Designing a nanobody against copper resistance protein C

A tyrosine on a strand of copper resistance protein C marked the binding site, with methionines and a histidine nearby and several acidic residues to one side. The starting nanobody covered the tyrosine with CDR3 and faced the acidic side with CDR1 and CDR2. All structures and outcomes here are computational predictions, untested by experiment.

Target sequence: MKNVLKLAFGTALFFSAWASAHVGLTSSSPEDGATLSESPTEITMNFSGDVRLAKIMLHSDDGKMHPLDFSMSMTPKAAYEIAVKNNLASGGYTVYWTAMGGDSHKISGDFSFEVK

Starting nanobody: QVQLVETGGGLVQPGGSLRLSCTASGFAVSSPYTNWVRQAPGKGLEWLSGIGRFEDRTYYADSVKGRFTISRDNAKNTLYLQMNSLQPDDTAVYFCAKHVFIYGGELVPHDTTIWGQGTQVTVSS

The two are predicted to dock like this:
Amino acid sequence: MKNVLKLAFGTALFFSAWASAHVGLTSSSPEDGATLSESPTEITMNFSGDVRLAKIMLHSDDGKMHPLDFSMSMTPKAAYEIAVKNNLASGGYTVYWTAMGGDSHKISGDFSFEVK
Amino acid sequence: QVQLVETGGGLVQPGGSLRLSCTASGFAVSSPYTNWVRQAPGKGLEWLSGIGRFEDRTYYADSVKGRFTISRDNAKNTLYLQMNSLQPDDTAVYFCAKHVFIYGGELVPHDTTIWGQGTQVTVSS
Repeated sequence: MKNVLKLAFGTALFFSAWASAHVGLTSSSPEDGATLSESPTEITMNFSGDVRLAKIMLHSDDGKMHPLDFSMSMTPKAAYEIAVKNNLASGGYTVYWTAMGGDSHKISGDFSFEVK
Repeated sequence: QVQLVETGGGLVQPGGSLRLSCTASGFAVSSPYTNWVRQAPGKGLEWLSGIGRFEDRTYYADSVKGRFTISRDNAKNTLYLQMNSLQPDDTAVYFCAKHVFIYGGELVPHDTTIWGQGTQVTVSS
């Protein structure tokens, strides 16, 4: 019984390996659509699996780019914390990001927030 | 299928007005940052105006501020650019776009950028 169960779970894990190829952003701070009363001091990002964050950019809706304390690391992680170097003025902002999965598959996305 | 389609370009005399329209398919113009960009003959891309997701805040380049007005009709999923007091230097192909950034005079590449096909505006006697 227990040995048969281990073999069945091993087979199921092989099928589950295909599902792990769908790594994506699961949460962020600021959250997508958030309205903040104060400028954030950092951007945080959580992924459903390990990725190499390759690019992150912060833009205000007036088209200006705002510096982040980020440099690419060779070490894959599921969580990133990136300092916002400057105080953000009142307005709308969008974070744009690109990451590489464990198989070098490129994924990208964005999220936006407002500072009152 | 994600698409932006510009209309409303044409020939206009100096001092005239035109209204450009940009209809989006496959996404809502209210959701992301959307903007207008132009390219004059022999010139690089020039960012003109943007309208943000939050509270419909609008932004303008100094070259068009006071003459151009960006607006959005969410029910029609359409972005507009009202252009007044047009001059020959306004002659260009006008594009609407999602997530276009021009930093230091250069286009900043981004995977989430969507472009329209452009509409020609010619200001001439």

Residues are numbered sequentially along each chain, without an antibody numbering scheme. Every change was made in the binder, starting from the parent sequence, meaning the best design up to that point.

Trial 1. G52R with F101Y was predicted to bind far worse. Binder Gly52 in CDR2 had grazed target Asp61, while Phe101 in CDR3 had rested on target His59 and Tyr96. The variant could not be placed reliably. Arginine may have been too bulky for the glycine's space, but the added hydroxyl at 101 could also have contributed.

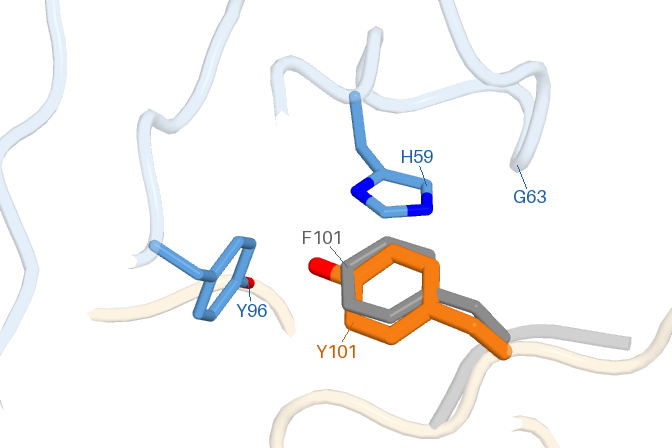
F101Y laid onto the parent's pose near target His59, Gly63 and Tyr96, with the old side chain gray, the new one orange and target residues blue. In every panel, a dashed line is a polar contact in that particular model; the discussion ignores those that don't recur across predictions.

Trial 2. F54R with V108M was computed to be strongly unfavorable. The binder's Phe54 ring had lain across target Gly33, Ser112, Phe113 and Glu114, and its Val108 had met target Met57. No dependable pose emerged. A flexible, charged arginine probably replaced the broad ring poorly, although neither change was isolated.

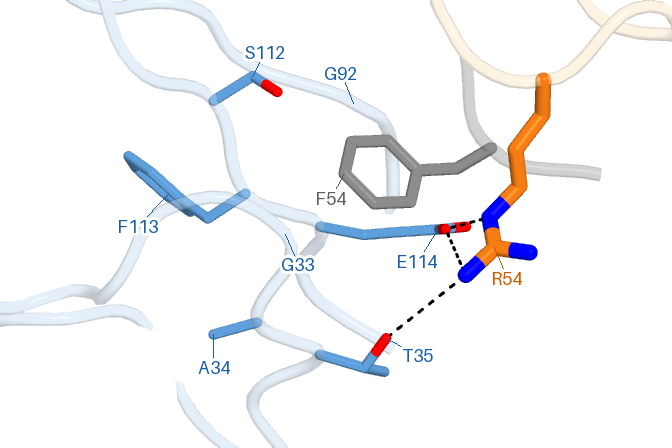
F54R with target Gly33, Ala34, Thr35, Gly92, Ser112, Phe113 and Glu114.

Trial 3. Y103V left predicted binding about the same and was not kept. Valine at this CDR3 position still leaned on target Met65, while binder Val108 lost contact with target Met57. An aromatic ring therefore seemed unnecessary at 103.

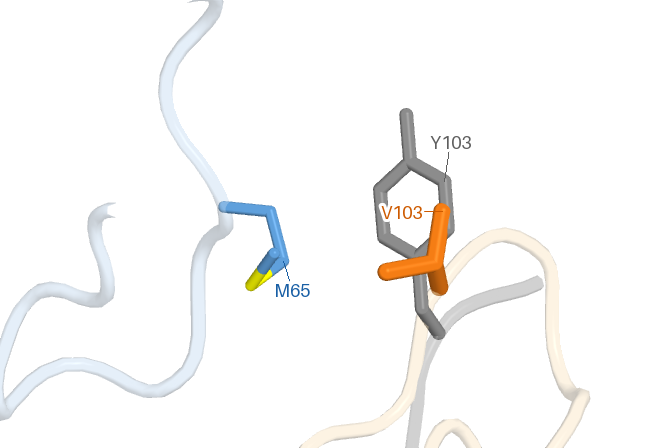
Y103V beside target Met65.

Trial 4. For G52A with D111Y, predicted binding was much worse. Binder Asp111 in CDR3 had formed a salt bridge with target Lys106, which neutral tyrosine cannot reproduce, and alanine added a methyl group near target Asp61. Either could have been costly, and the variant's placement was too uncertain to tell.

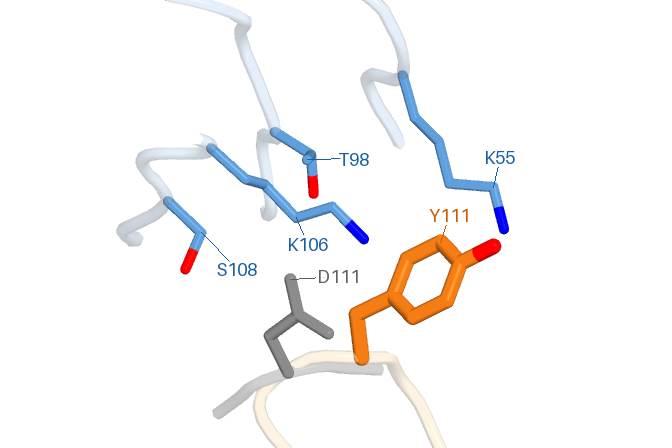
D111Y with target Lys55, Thr98, Lys106 and Ser108.

Trial 5. F54R with Y103I was predicted to bind far worse, with no trustworthy pose. Isoleucine resembles the valine already tolerated against target Met65. Suspicion thus fell on the change shared with trial 2, which removed the binder's ring from the surface around target Phe113.

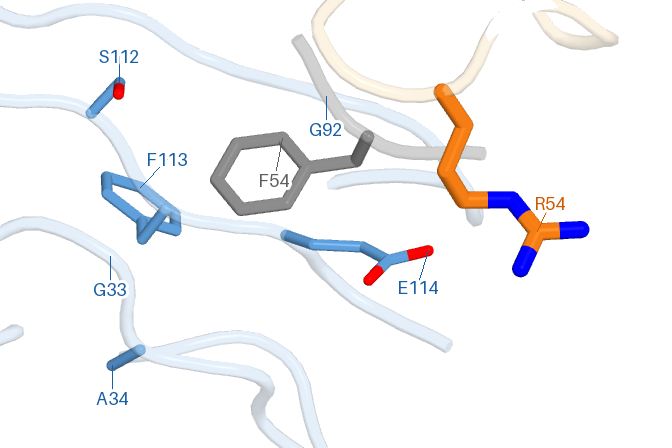
F54R laid onto the parent's pose near target Gly33, Ser112, Phe113 and Glu114.

Trial 6. Y33T with G52L was computed to be highly unfavorable. Binder Tyr33 in CDR1 had pressed against target Asp61 and hydrogen-bonded to its backbone, a reach that threonine probably lacked. The new contacts could not be established. Every replacement of binder Gly52 had now accompanied a large predicted loss, consistent with crowding, though always alongside another change.

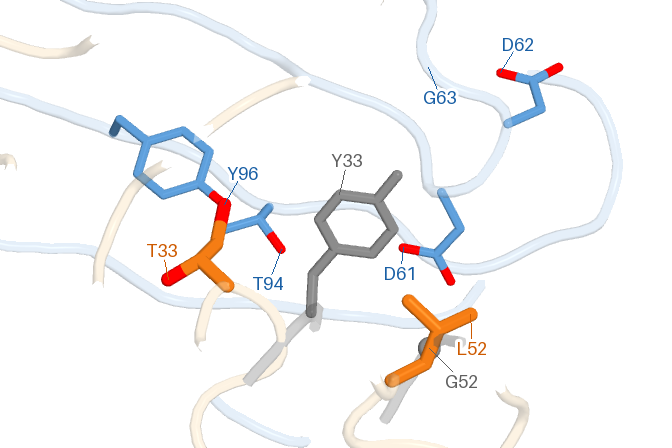
Y33T and G52L with target Asp61, Asp62, Gly63, Thr94 and Tyr96.

Trial 7. R53H with H99L was predicted to bind worse, so the starting design remained the parent sequence. Binder Arg53 had paired with target Asp32, and binder His99 had rested on target Tyr96. The variant's pose was unreliable, but a shorter, mostly neutral histidine would be unlikely to preserve the salt bridge.

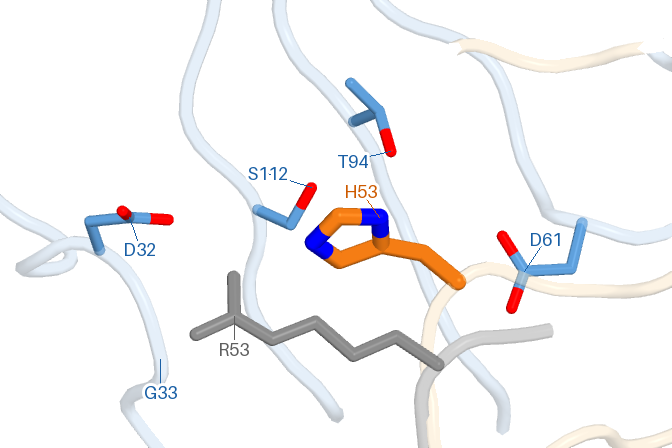
R53H with target Asp32, Gly33, Asp61, Thr94 and Ser112.

Trial 8. F101I with Y103T was computed to be favorable, and the variant became the parent sequence. Binder Ile101 kept the contacts with target His59 and Tyr96, whereas Thr103 only brushed target Met65. New hydrogen bonds joined binder His99 and Thr112 to target Asp110, and binder Asp111 to target Ser108. Meanwhile binder Trp47, Arg57 and Val108 lost their packing against target Asp62, Gly91 and Met57, respectively. The smaller side chains may together have let CDR3 settle into a better position for hydrogen bonding.

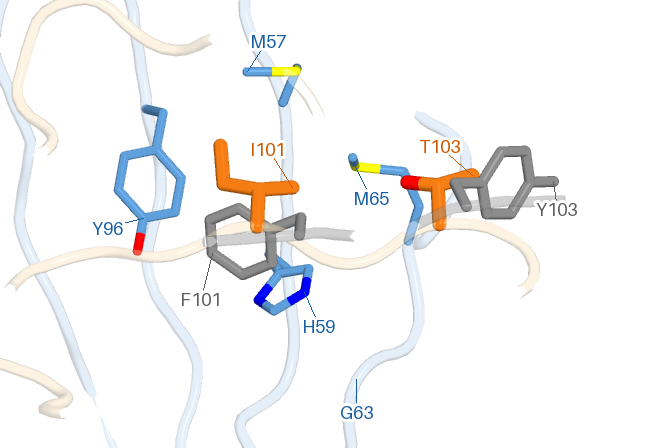
F101I and Y103T with target Met57, His59, Gly63, Met65 and Tyr96.

Trial 9. Y33H with R53H made predicted binding far worse and left the pose uncertain. In the parent sequence, Tyr33 bonded to the backbone of target Asp61, while Arg53 held both target Asp32 and Ser112. Histidine is shorter than either residue and may have fallen short of those partners.

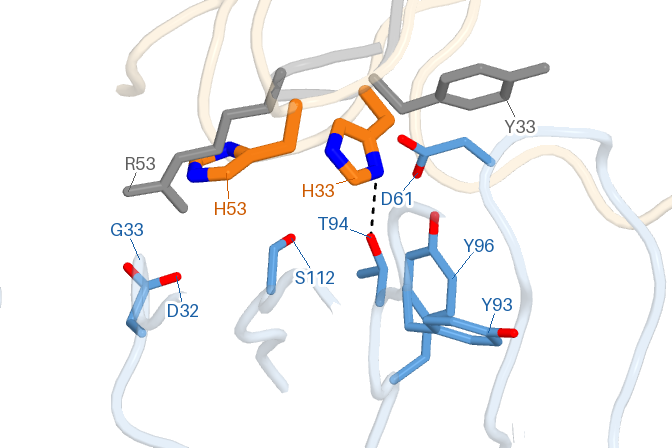
Y33H and R53H with target Asp32, Gly33, Asp61, Tyr96 and Ser112.

Trial 10. E55R with H99N was predicted to bind better, and both changes were carried forward. Binder Glu55 in CDR2 had sat near the like charge of target Glu114. Arginine instead lay against that glutamate and formed a salt bridge, although it also approached the positive target Lys116. Binder Asn99 retained the contact with target Tyr96 and the hydrogen bond to Asp110, and binder His110 gained hydrogen bonds to target Thr98 and the Trp97 backbone. Turning repulsion into attraction was a plausible cause, but its share could not be separated from that of H99N.

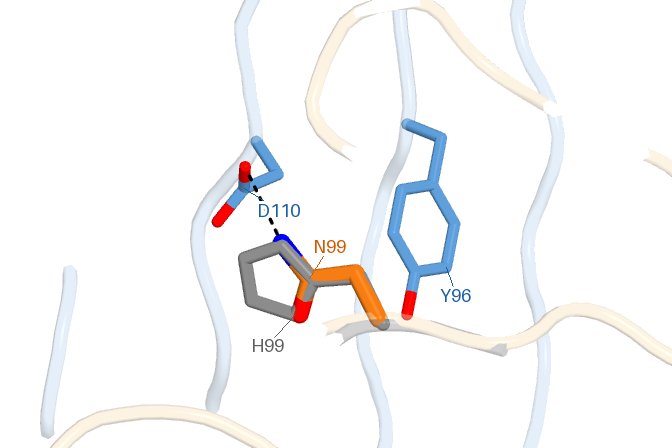
H99N with target Tyr96 and Asp110.

Trial 11. I102W was computed to be favorable and entered the parent sequence. This CDR3 position bonded to target His59 through its backbone both before and after, so its own contacts did not explain the gain. Nearby, binder Thr103 gained a hydrogen bond to the backbone of target Gly63, and binder Val108 returned to target Met57. Tryptophan may have acted indirectly, by shaping the loop.

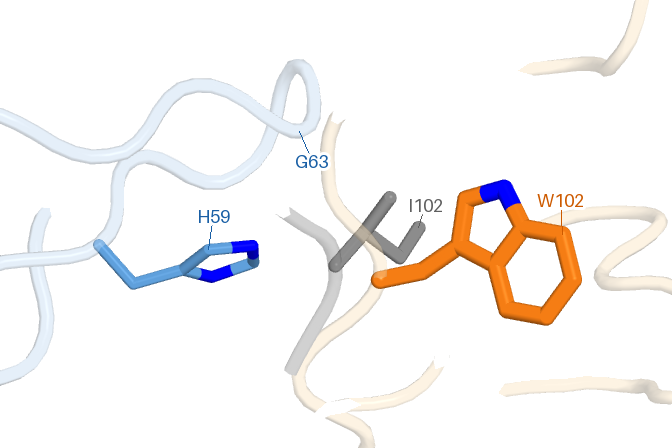
I102W with target His59 and Gly63.

Trial 12. With F54H, the nanobody was predicted to bind worse. Histidine still met target Gly33, Phe113 and Glu114 but no longer covered Ser112. This single change suggested that the patch preferred a larger, nonpolar ring, in agreement with the arginine variants.

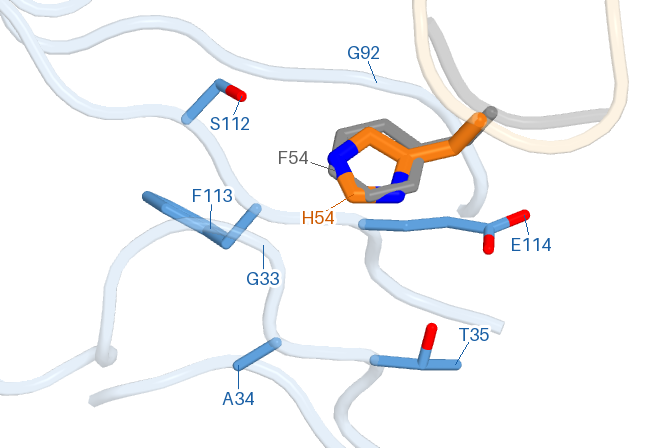
F54H with target Gly33, Ser112, Phe113, Glu114 and their neighbors.

Trial 13. G104S was computed to be roughly neutral and was not adopted. Glycine and serine alike only skimmed target Gly63, so the new hydroxyl in CDR3 apparently found no useful partner.

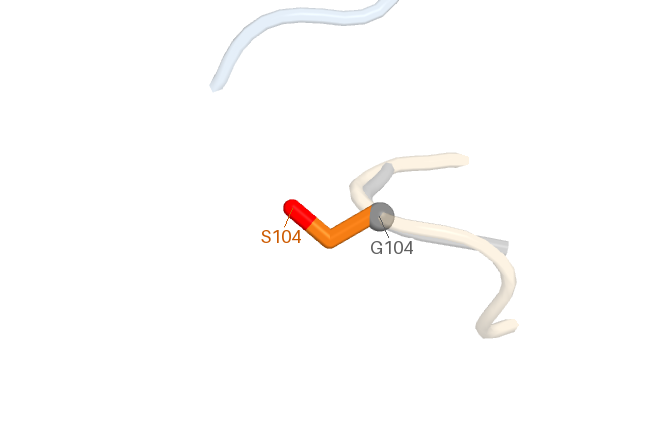
G104S, with no target residue close enough to be drawn.

Trial 14. Y33F with R53E was predicted to bind much worse. Binder Phe33 stayed against target Asp61 but, lacking a hydroxyl, lost the backbone hydrogen bond. Binder Glu53 gave up the salt bridge to target Asp32 and the hydrogen bond to Ser112, and brought negative charge to an acidic region. In CDR3, Trp102 gained contact with target Gly63, while Val108 and His110 lost their links to target Met57 and Thr98. The lost polar interactions probably added up.

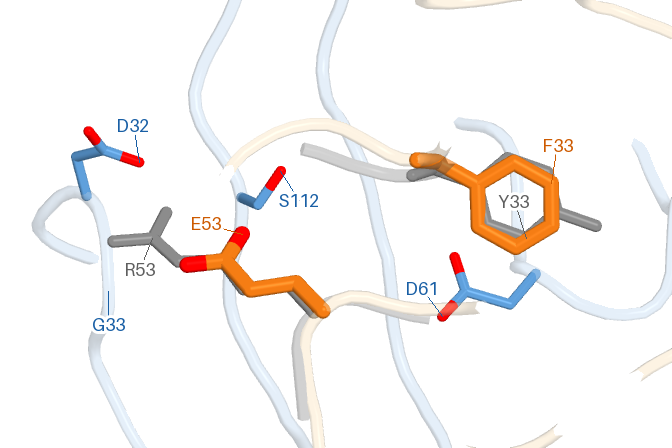
Y33F and R53E with target Asp32, Gly33, Asp61 and Ser112.

Trial 15. Y33L was computed to be unfavorable. Leucine touched target Asp61 without bonding to its backbone. Again binder Trp102 reached target Gly63 and binder Val108 left target Met57. Packing alone seemed insufficient at position 33, where tyrosine offered both length and a hydrogen-bonding tip.

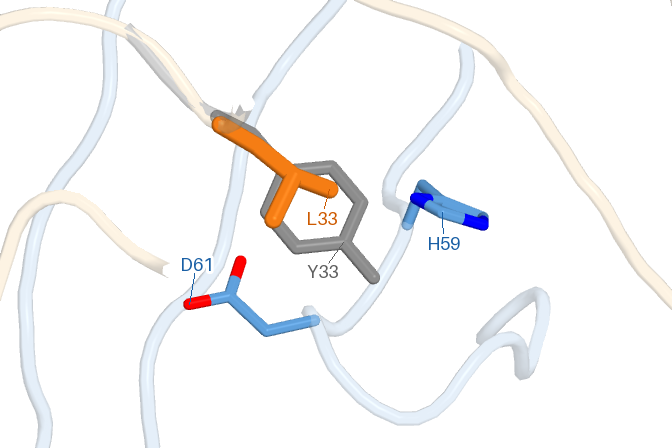
Y33L with target His59 and Asp61.

Trial 16. R53Y with F54I gave far worse predicted binding. Binder Tyr53 rested on target Gly33 in place of the bonds to Asp32 and Ser112. Binder Ile54 kept target Gly33 and Glu114 but lost Ser112 and Phe113. The binder's Arg55 salt bridge and its His110 bond to target Thr98 also disappeared. New hydrogen bonds, from the Ile54 backbone to target Glu114 and from binder Arg57 to target Ser90, apparently did not compensate.

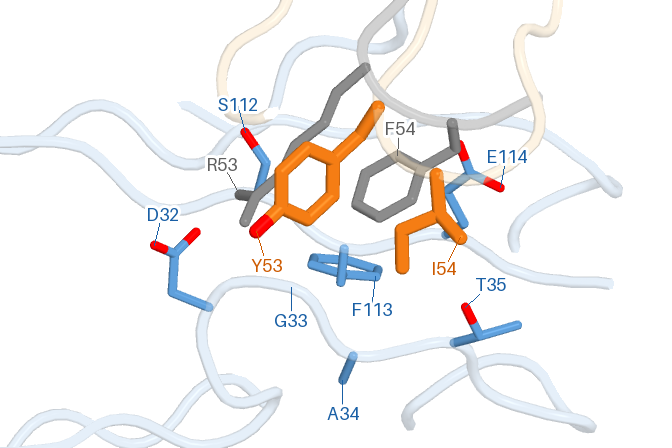
R53Y and F54I with target Asp32, Gly33, Ser112, Phe113 and Glu114.

The best design came from trial 11 and carried E55R, H99N, F101I, I102W and Y103T. It was predicted to bind far better than the starting nanobody, with a confidently modelled interface.

Final sequence: QVQLVETGGGLVQPGGSLRLSCTASGFAVSSPYTNWVRQAPGKGLEWLSGIGRFRDRTYYADSVKGRFTISRDNAKNTLYLQMNSLQPDDTAVYFCAKNVIWTGGELVPHDTTIWGQGTQVTVSS

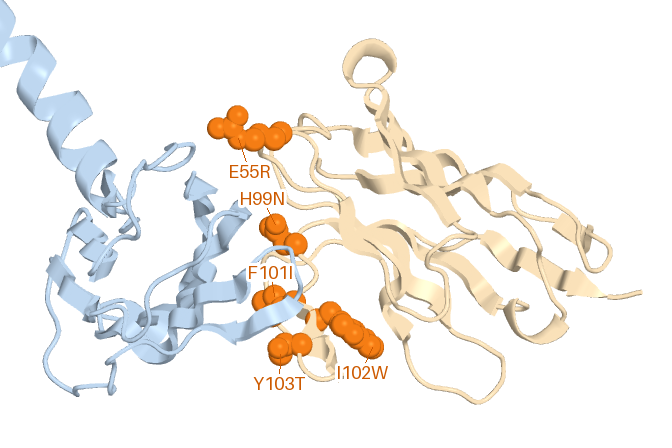
The final complex, with the target pale blue, the binder pale orange and side chains that differ from the start as orange spheres.

On the target's acidic side, the predictions favored a binder with tyrosine at 33 for the Asp61 backbone, arginine at 53 for Asp32 and Ser112, and phenylalanine at 54 for the patch around Gly33 and Phe113. Binder arginines at 55 and 57 complemented target Glu114, and binder Tyr59 covered target Asp61 and Asp62.

Across the strands, they favored binder Asn99, Ile101 and His110 around target Tyr96, with tryptophan at 102, a small polar threonine at 103, valine at 108 against target Met57 and aspartate at 111 facing target Lys106. They argued against removing the hydroxyl at 33 or the nonpolar ring at 54. With less certainty, because those changes came in pairs, they also discouraged acidic side chains at 53 and 55, loss of the charge at 111, and anything larger than glycine at 52.